# Fitting a helical minibinder to a bacterial HicB-like protein

Target, a bacterial HicB-like antitoxin domain-containing protein: MKFIYPAVFKKKTDGGYAAYFPDLEFCEASGETLDDAIDNANEAARTWITVELEEDEPILPHVSDPEDILLAEDELIRNISVNIRFYEGWDE

Starting minibinder, 93 residues: SRSRRQVESLEKRFNELVREFISVVRNFKGKSSEVDDVKGILERILKGVSKLLKETKKVSDQKEANDIRRRIRKIIALILLNTKLLKKLIAAQ

Backbone model:
């Protein structure tokens, strides 16, 4: 199953990036490069969504429109695609 | 109700601790003082989880109690992920 949520990346003073998801509370990540921050944001979102999907009645948040998110000059936005793997004993 | 307000207050303080933990992890540079800070915050988080779960048992609305517990489960999973990242950062030094 594939899920997509926007993440905001802010360049840090030390040259790395910090990331948060407007729609996923407490879902944050960072990395020494943008690519590392994107990879770590993907893992954080995967963790958040996987735990929610394990609830009796999962409630996935609304996906914000990137155009509605106000960005500072040192910020950029990327859609983060999360694939939740199927494994033996758990099929659609 | 008094039980509901107590739980809401506890959860607000708990969320502040979680945000502090995430900030320390995000800015971690490997100093021994930073390791002590992480340990201190984790101890407070553990105590906060225990107290919040205890007070949540007093909430009569099962849907509300379940919502609180689901939020705690997500936060714990994210803390574990961030602790794993910290171990990698420490090992890279």
């Amino acid at each position: 199953m594939k899920f997509i949520y926007p993440a905001v990346f802010k360049k840090k003073t030390d040259g790395g990036y910090a990331a948060y998801f407007p729609d996923l509370e407490f879902c944050e990540a960072s990395g020494e490069t943008l690519d590392d921050a994107i990879d770590n944001a993907n893992e954080a979102a995967r963790t958040w969504i996987t735990v929610e999907l394990e609830e009796d009645e999962p409630i996935l948040p609304h996906v914000s429109d990137p155009e509605d998110i106000l960005l500072a000059e040192d910020e950029l936005i990327r859609n983060i695609s999360v694939n939740i793997r199927f494994y033996e004993g758990w099929d659609e | 109700s008094r039980s509901r307000r107590q739980v809401e207050s506890l959860e607000k303080r708990f969320n502040e601790l979680v945000r502090e933990f995430i900030s320390v992890v995000r800015n971690f540079k490997g100093k021994s003082s930073e390791v002590d800070d992480v340990k201190g915050i984790l101890e407070r988080i553990l105590k906060g989880v225990s107290k919040l779960l205890k007070e949540t048992k007093k909430v009569s609305d099962q849907k509300e109690a379940n919502d609180i517990r689901r939020r705690i489960r997500k936060i714990i999973a994210l803390i574990l992920l961030n602790t794993k990242l910290l171990k990698k950062l420490i090992a890279a030094q």

The target's site combines an acidic helix (E43, E52, E54), nonpolar surface on that helix (A44, W48, V51), a loop carrying E25 and F26, and a strand running from E28 to S30. The starting binder meets it mainly through helices 1 and 3.

All structures and binding outcomes here are computed, not measured, and may be mistaken. Each step changes the best design so far, called the incumbent, and is compared with it.

## The acidic helix and its surroundings

Problem 1. How does the binder fare with R70Q+K74I+I75R, all in helix 3?

Solution. It becomes a poorer predicted binder. In the incumbent, R70 and K74 form salt bridges with target E52, while I75 rests against target F26. The variant cannot be placed reliably. Removing positive charge near a glutamate and adding it beside an aromatic ring may both hurt.

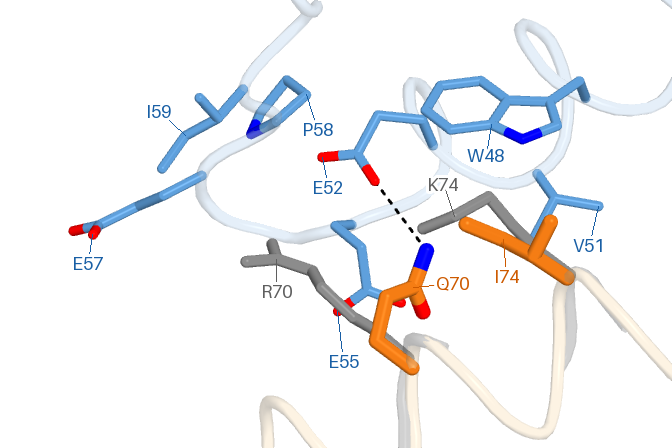
R70Q and K74I near target W48, V51, E52 and E55, with old side chains gray, new ones orange and target residues blue. Dashes in these pictures mark polar contacts in a single prediction; only those that persist from model to model count as bonds in the text.

Problem 2. What follows from I22V+L81K?

Solution. A far poorer predicted binder results. Binder I22 originally touches target E28, and binder L81 lies against target E43 and A44. Valine shortens one contact and lysine brings charge to the other, but without a dependable pose neither can be singled out.

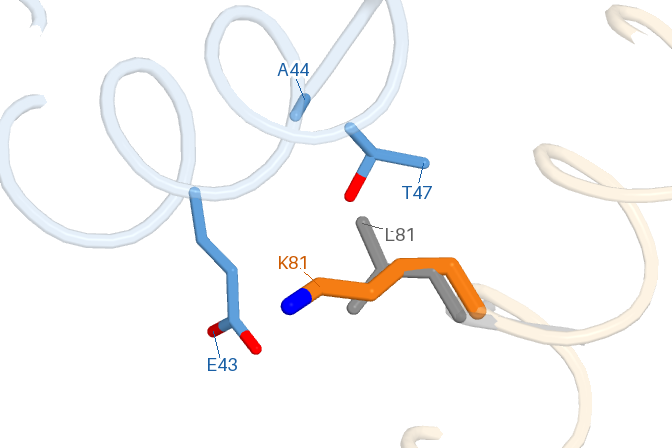
L81K, overlaid on the incumbent's pose, beside target E43, A44 and T47.

Problem 3. Does K74Q+L85V help or hurt?

Solution. The pair makes a much poorer predicted binder. Binder K74 lies along target W48 and V51 and pairs with E52, whereas binder L85 only grazes target N40. The lost lysine is the likelier cause, although the changes are not separated and the new arrangement is uncertain.

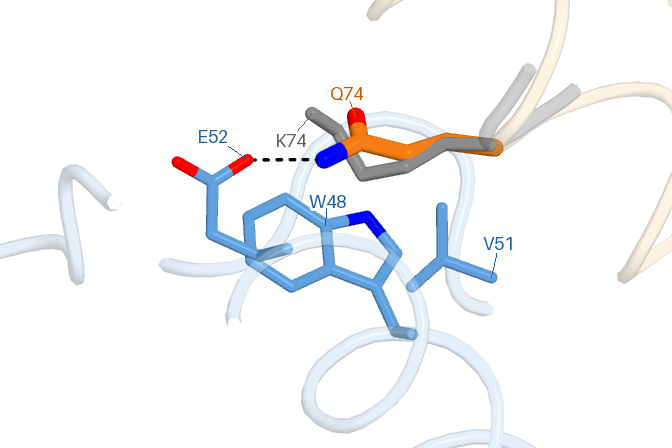
K74Q with target W48, V51 and E52.

Problem 4. What does L78Y do alone?

Solution. This is a far poorer predicted binder. Binder L78 nestles against target F26 and T47. The tyrosine variant finds no convincing fit, suggesting that a larger, rigid ring with a polar tip does not suit this space.

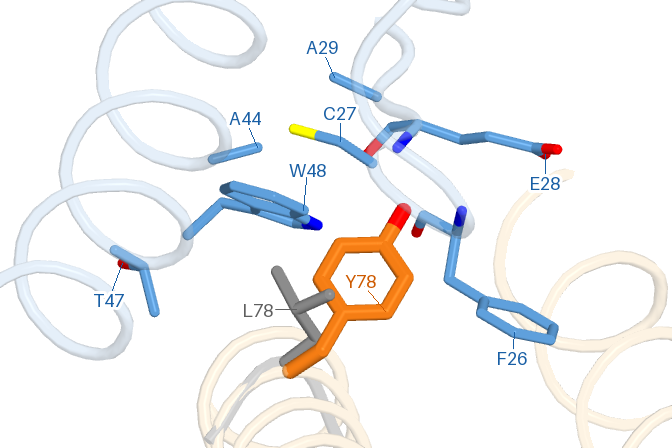
L78Y, superimposed on the incumbent's pose, among target F26, A44, T47 and W48.

Problem 5. Where does R26A+R70H+L81E stand?

Solution. It stands as a much poorer predicted binder. The incumbent's R26 and R70 form salt bridges with target E28 and E52, respectively. Alanine and mostly neutral histidine are unlikely to replace them, and binder E81 could repel target E43. No trustworthy pose is available to check this.

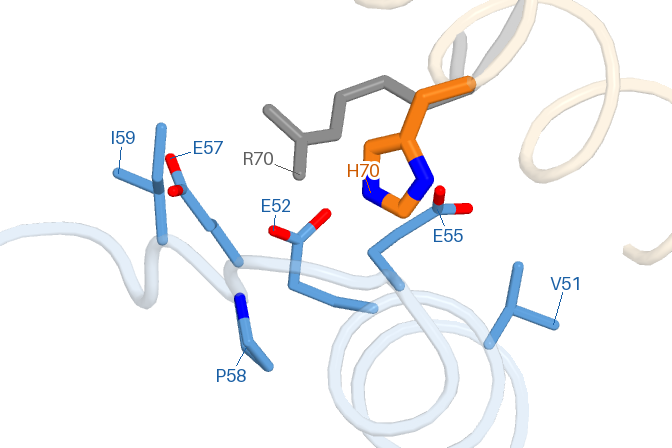
R70H, laid over the incumbent's pose, near target E52, E55 and E57.

Problem 6. How does R26V+L78G+L85G compare?

Solution. The variant is a poorer predicted binder, and its placement is unresolved. Valine cannot keep the salt bridge to target E28, and binder G78 has no side chain to offer target F26 and T47. The glycines may also loosen helix 3.

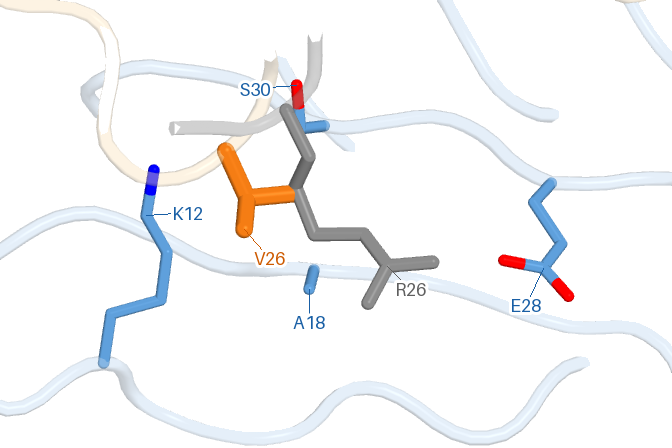
R26V with target K12, A18, E28 and S30.

Problem 7. What happens with R70Q by itself?

Solution. It yields a far poorer predicted binder. Binder R70 pairs with target E52, leans on E55 and hydrogen-bonds to the backbone of E57. Glutamine gives no reliable pose, so arginine's charge and reach probably matter. Step 1 includes this change yet loses less, a warning that effects need not add up.

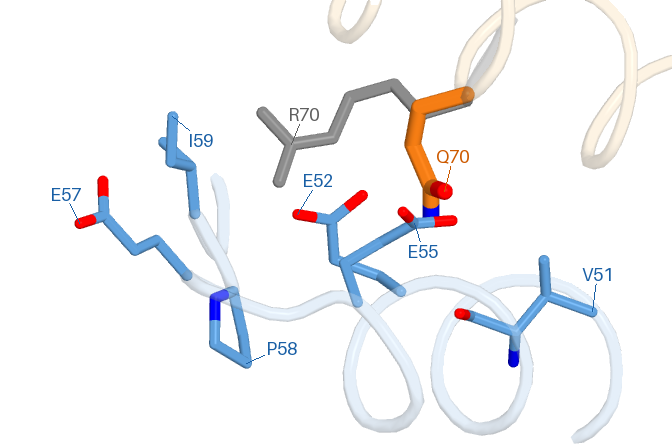
R70Q, overlaid on the incumbent's pose, beside target E52, E55 and E57.

Problem 8. What is the effect of A77Q?

Solution. The design becomes a much poorer predicted binder. Binder A77 only brushes target T47 and V51, but light contact need not mean spare room. Glutamine may crowd the facing helices, though the variant's geometry is too uncertain to tell.

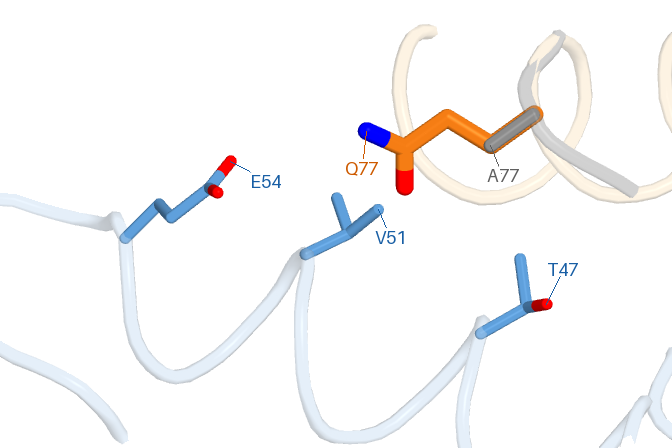
A77Q, placed on the incumbent's pose, near target T47, V51 and E54.

Problem 9. How does the site receive R70F+R73F+K74V?

Solution. These changes give a far poorer predicted binder. The incumbent's R70 and K74 pair with target E52, and its R73 with target E55. The variant has no clear docking position, plausibly because nonpolar side chains leave those glutamates without partners.

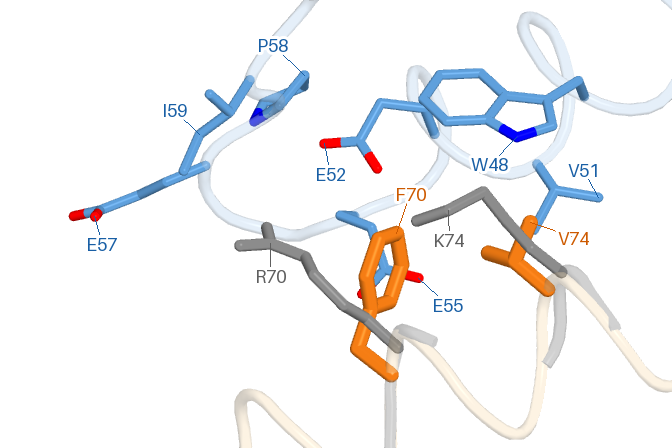
R70F and K74V, overlaid on the incumbent's pose, with target W48, V51, E52 and E55.

## The strands, loops and neighboring helix

Problem 10. What comes of I22V+R26A+R73K?

Solution. A poorer predicted binder emerges, with no settled pose. Binder I22 and R26 both contact target E28, so trimming them may weaken the hold on that strand. R73K preserves the charge facing target E55, but its own effect is not isolated.

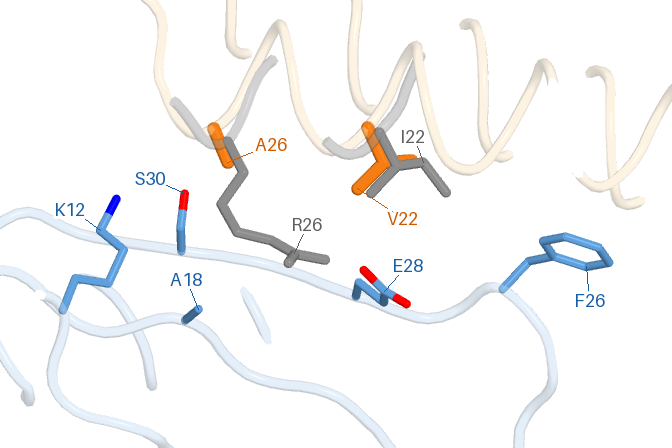
R26A and I22V, set on the incumbent's pose, near target K12, F26, E28 and S30.

Problem 11. Which way does K29R+R70A move the design?

Solution. It produces a much poorer predicted binder. Binder K29 pairs with target D14, which arginine could also do, while binder A70 cannot pair with target E52. The complex is not modelled reliably, but step 7 points to the loss of R70 as the likely cause.

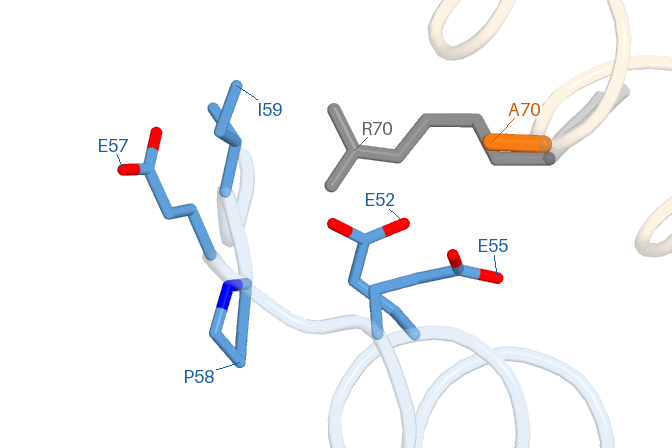
R70A, superimposed on the incumbent's pose, near target E52, E55, E57 and I59.

Problem 12. How does R26N fare?

Solution. It is a better predicted binder and becomes the incumbent. Binder R26 touches target A18 and forms a salt bridge with E28. Asparagine gives up both, keeps the backbone hydrogen bond to target K12, and gains packing and a hydrogen bond with target S30. A compact polar group seems to suit this strand. The earlier alanine and valine lack that polarity, though both come with other changes.

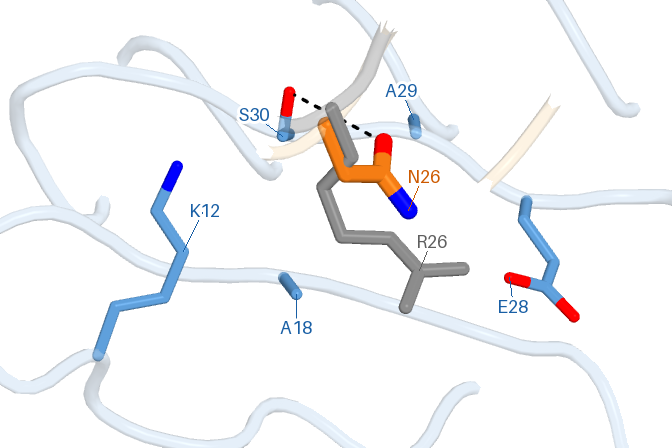
R26N with target K12, A18, E28 and S30.

Problem 13. With N26 carried forward, what does R19H+A77I+L78A do?

Solution. The result is a far poorer predicted binder, with no dependable placement. Binder R19 pairs with target E25 and touches F26, and binder L78 sits against target F26, A44 and T47. Shortening both may cost contacts, while isoleucine at 77 could add unwelcome bulk.

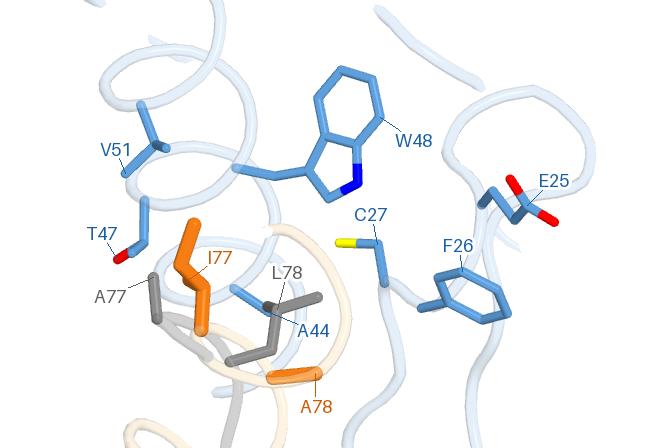
L78A and A77I among target F26, A44, T47 and V51.

Problem 14. What follows from N15D+D67T?

Solution. This far better predicted binder takes over as incumbent. Binder N15 touches target F26, but D15 has no stable contact, and position 67 has none before or after. Elsewhere, binder V25 gains packing against target E28 and A29 and a backbone hydrogen bond to S30. Binder R19 leaves target F26, and binder N26 loses its hydrogen bond to target S30. These contacts do not clearly explain so large a gain, and neither change can be credited alone.

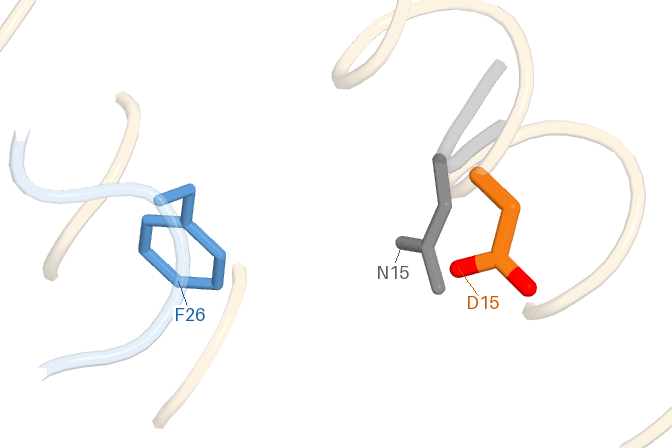
N15D beside target F26.

## The face of binder helix 3

Problem 15. How does R73E+A77S+L81V compare with this incumbent?

Solution. It is a much poorer predicted binder. Binder R73 forms a salt bridge with target E55, so reversing its charge probably brings repulsion. Valine may also reach target E43 and A44 less well than binder L81 does, and serine adds polarity near target V51. The pose is too uncertain to apportion the loss.

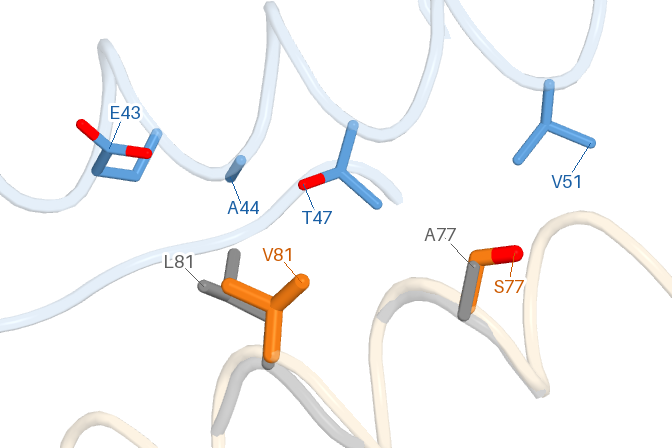
L81V and A77S, overlaid on the incumbent's pose, with target E43, A44, T47 and V51.

Problem 16. What is the effect of R71K+L78A+L85V?

Solution. A far poorer predicted binder results, lacking a credible pose. In the incumbent, R71 pairs with target E25 and touches F26, L78 meets target F26, A44 and T47, and L85 touches target N40. Every replacement is smaller. Lost packing at 78 would agree with steps 6 and 13, though none isolates it.

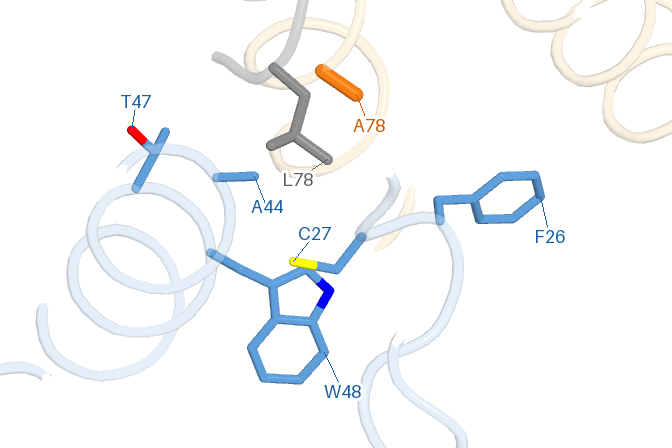
L78A with target F26, A44, T47 and W48.

Problem 17. Where does R73K+I75L+L85K stand?

Solution. It is a better predicted binder, and all three changes are kept. Binder K73 retains the salt bridge to target E55, adds one to E54 and lies against V51. Binder L75 keeps the contact with target F26. Where binder L85 simply touches target N40, lysine hydrogen-bonds to it and pairs with target E43.

The pose also shifts. Binder V18 and I22 leave target F26, and I22 leaves target E28 too. Binder D37 pairs with target K12, while binder E34 comes against the like-charged target E32. Added charge pairing plausibly drives the gain, but no single change is shown to be responsible.

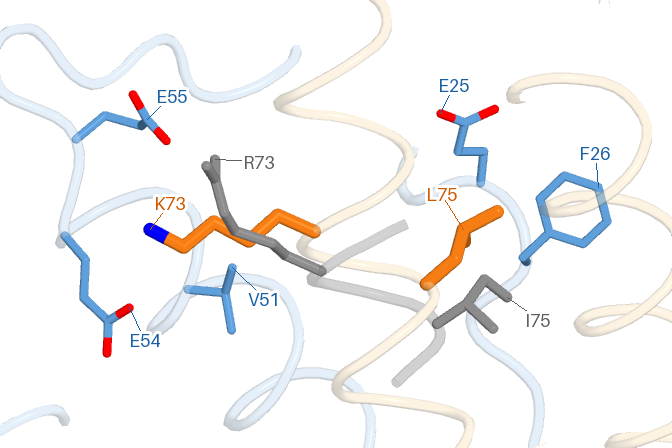
R73K and I75L near target F26, V51, E54 and E55.

Problem 18. What does I41V+L78M do?

Solution. The pair makes a poorer predicted binder and is not kept. In helix 2, binder I41 touches target E28 and A29, while valine reaches only E28. Methionine at binder position 78 keeps target T47 but trades F26 and A44 for C27 and W48. Binder K85 also loses its hydrogen bond to target N40. Even similar nonpolar side chains appear to differ in fit.

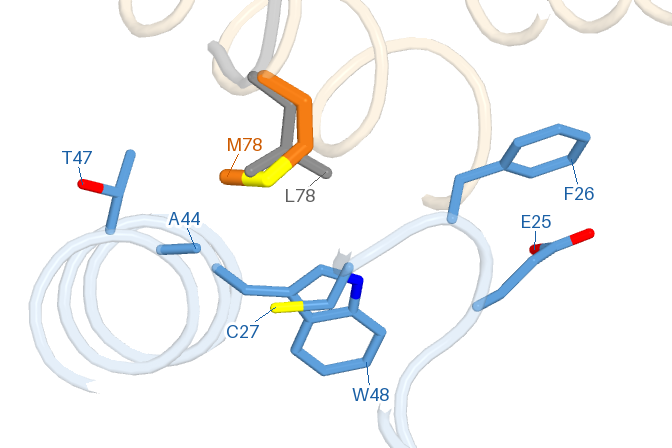
L78M among target F26, C27, A44, T47 and W48.

## The whole interface

The best design comes from step 17 and carries N15D+R26N+D67T+R73K+I75L+L85K. It is a far better predicted binder than the start, with a confidently modelled interface.

Its sequence: SRSRRQVESLEKRFDELVREFISVVNNFKGKSSEVDDVKGILERILKGVSKLLKETKKVSDQKEANTIRRRIKKLIALILLNTKKLKKLIAAQ

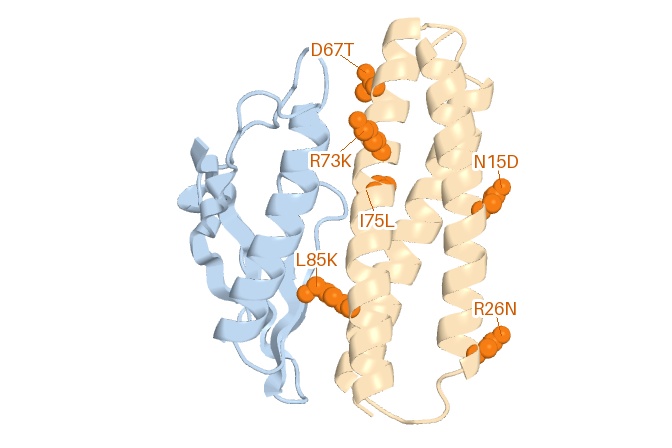
The final complex, with the target pale blue, the binder pale orange and side chains that differ from the start as orange spheres.

The predictions favor long, positive side chains along binder helix 3: R70 and K74 for target E52, R69 for target E55, K73 for target E54 and E55, R71 for target E25, and K85 for target E43. Among these, R70 has the most direct support.

They also favor aliphatic packing, with binder I45, L75 and L78 around target F26, and binder L81 against target E43 and A44. In the final pose, helix 2 covers the strands, where binder I41 meets target E28 and A29, binder R44 pairs with target E28, and binder D37 with target K12. Binder D15, N26 and T67 come from favorable steps, although they are not among the final contacts.

The clearest things to avoid, each a large predicted loss on its own, are glutamine at binder position 70 or 77 and tyrosine at 78. More tentatively, the combined changes argue against shrinking L78, replacing L81, or removing or reversing the positive charges that face the target's acidic helix.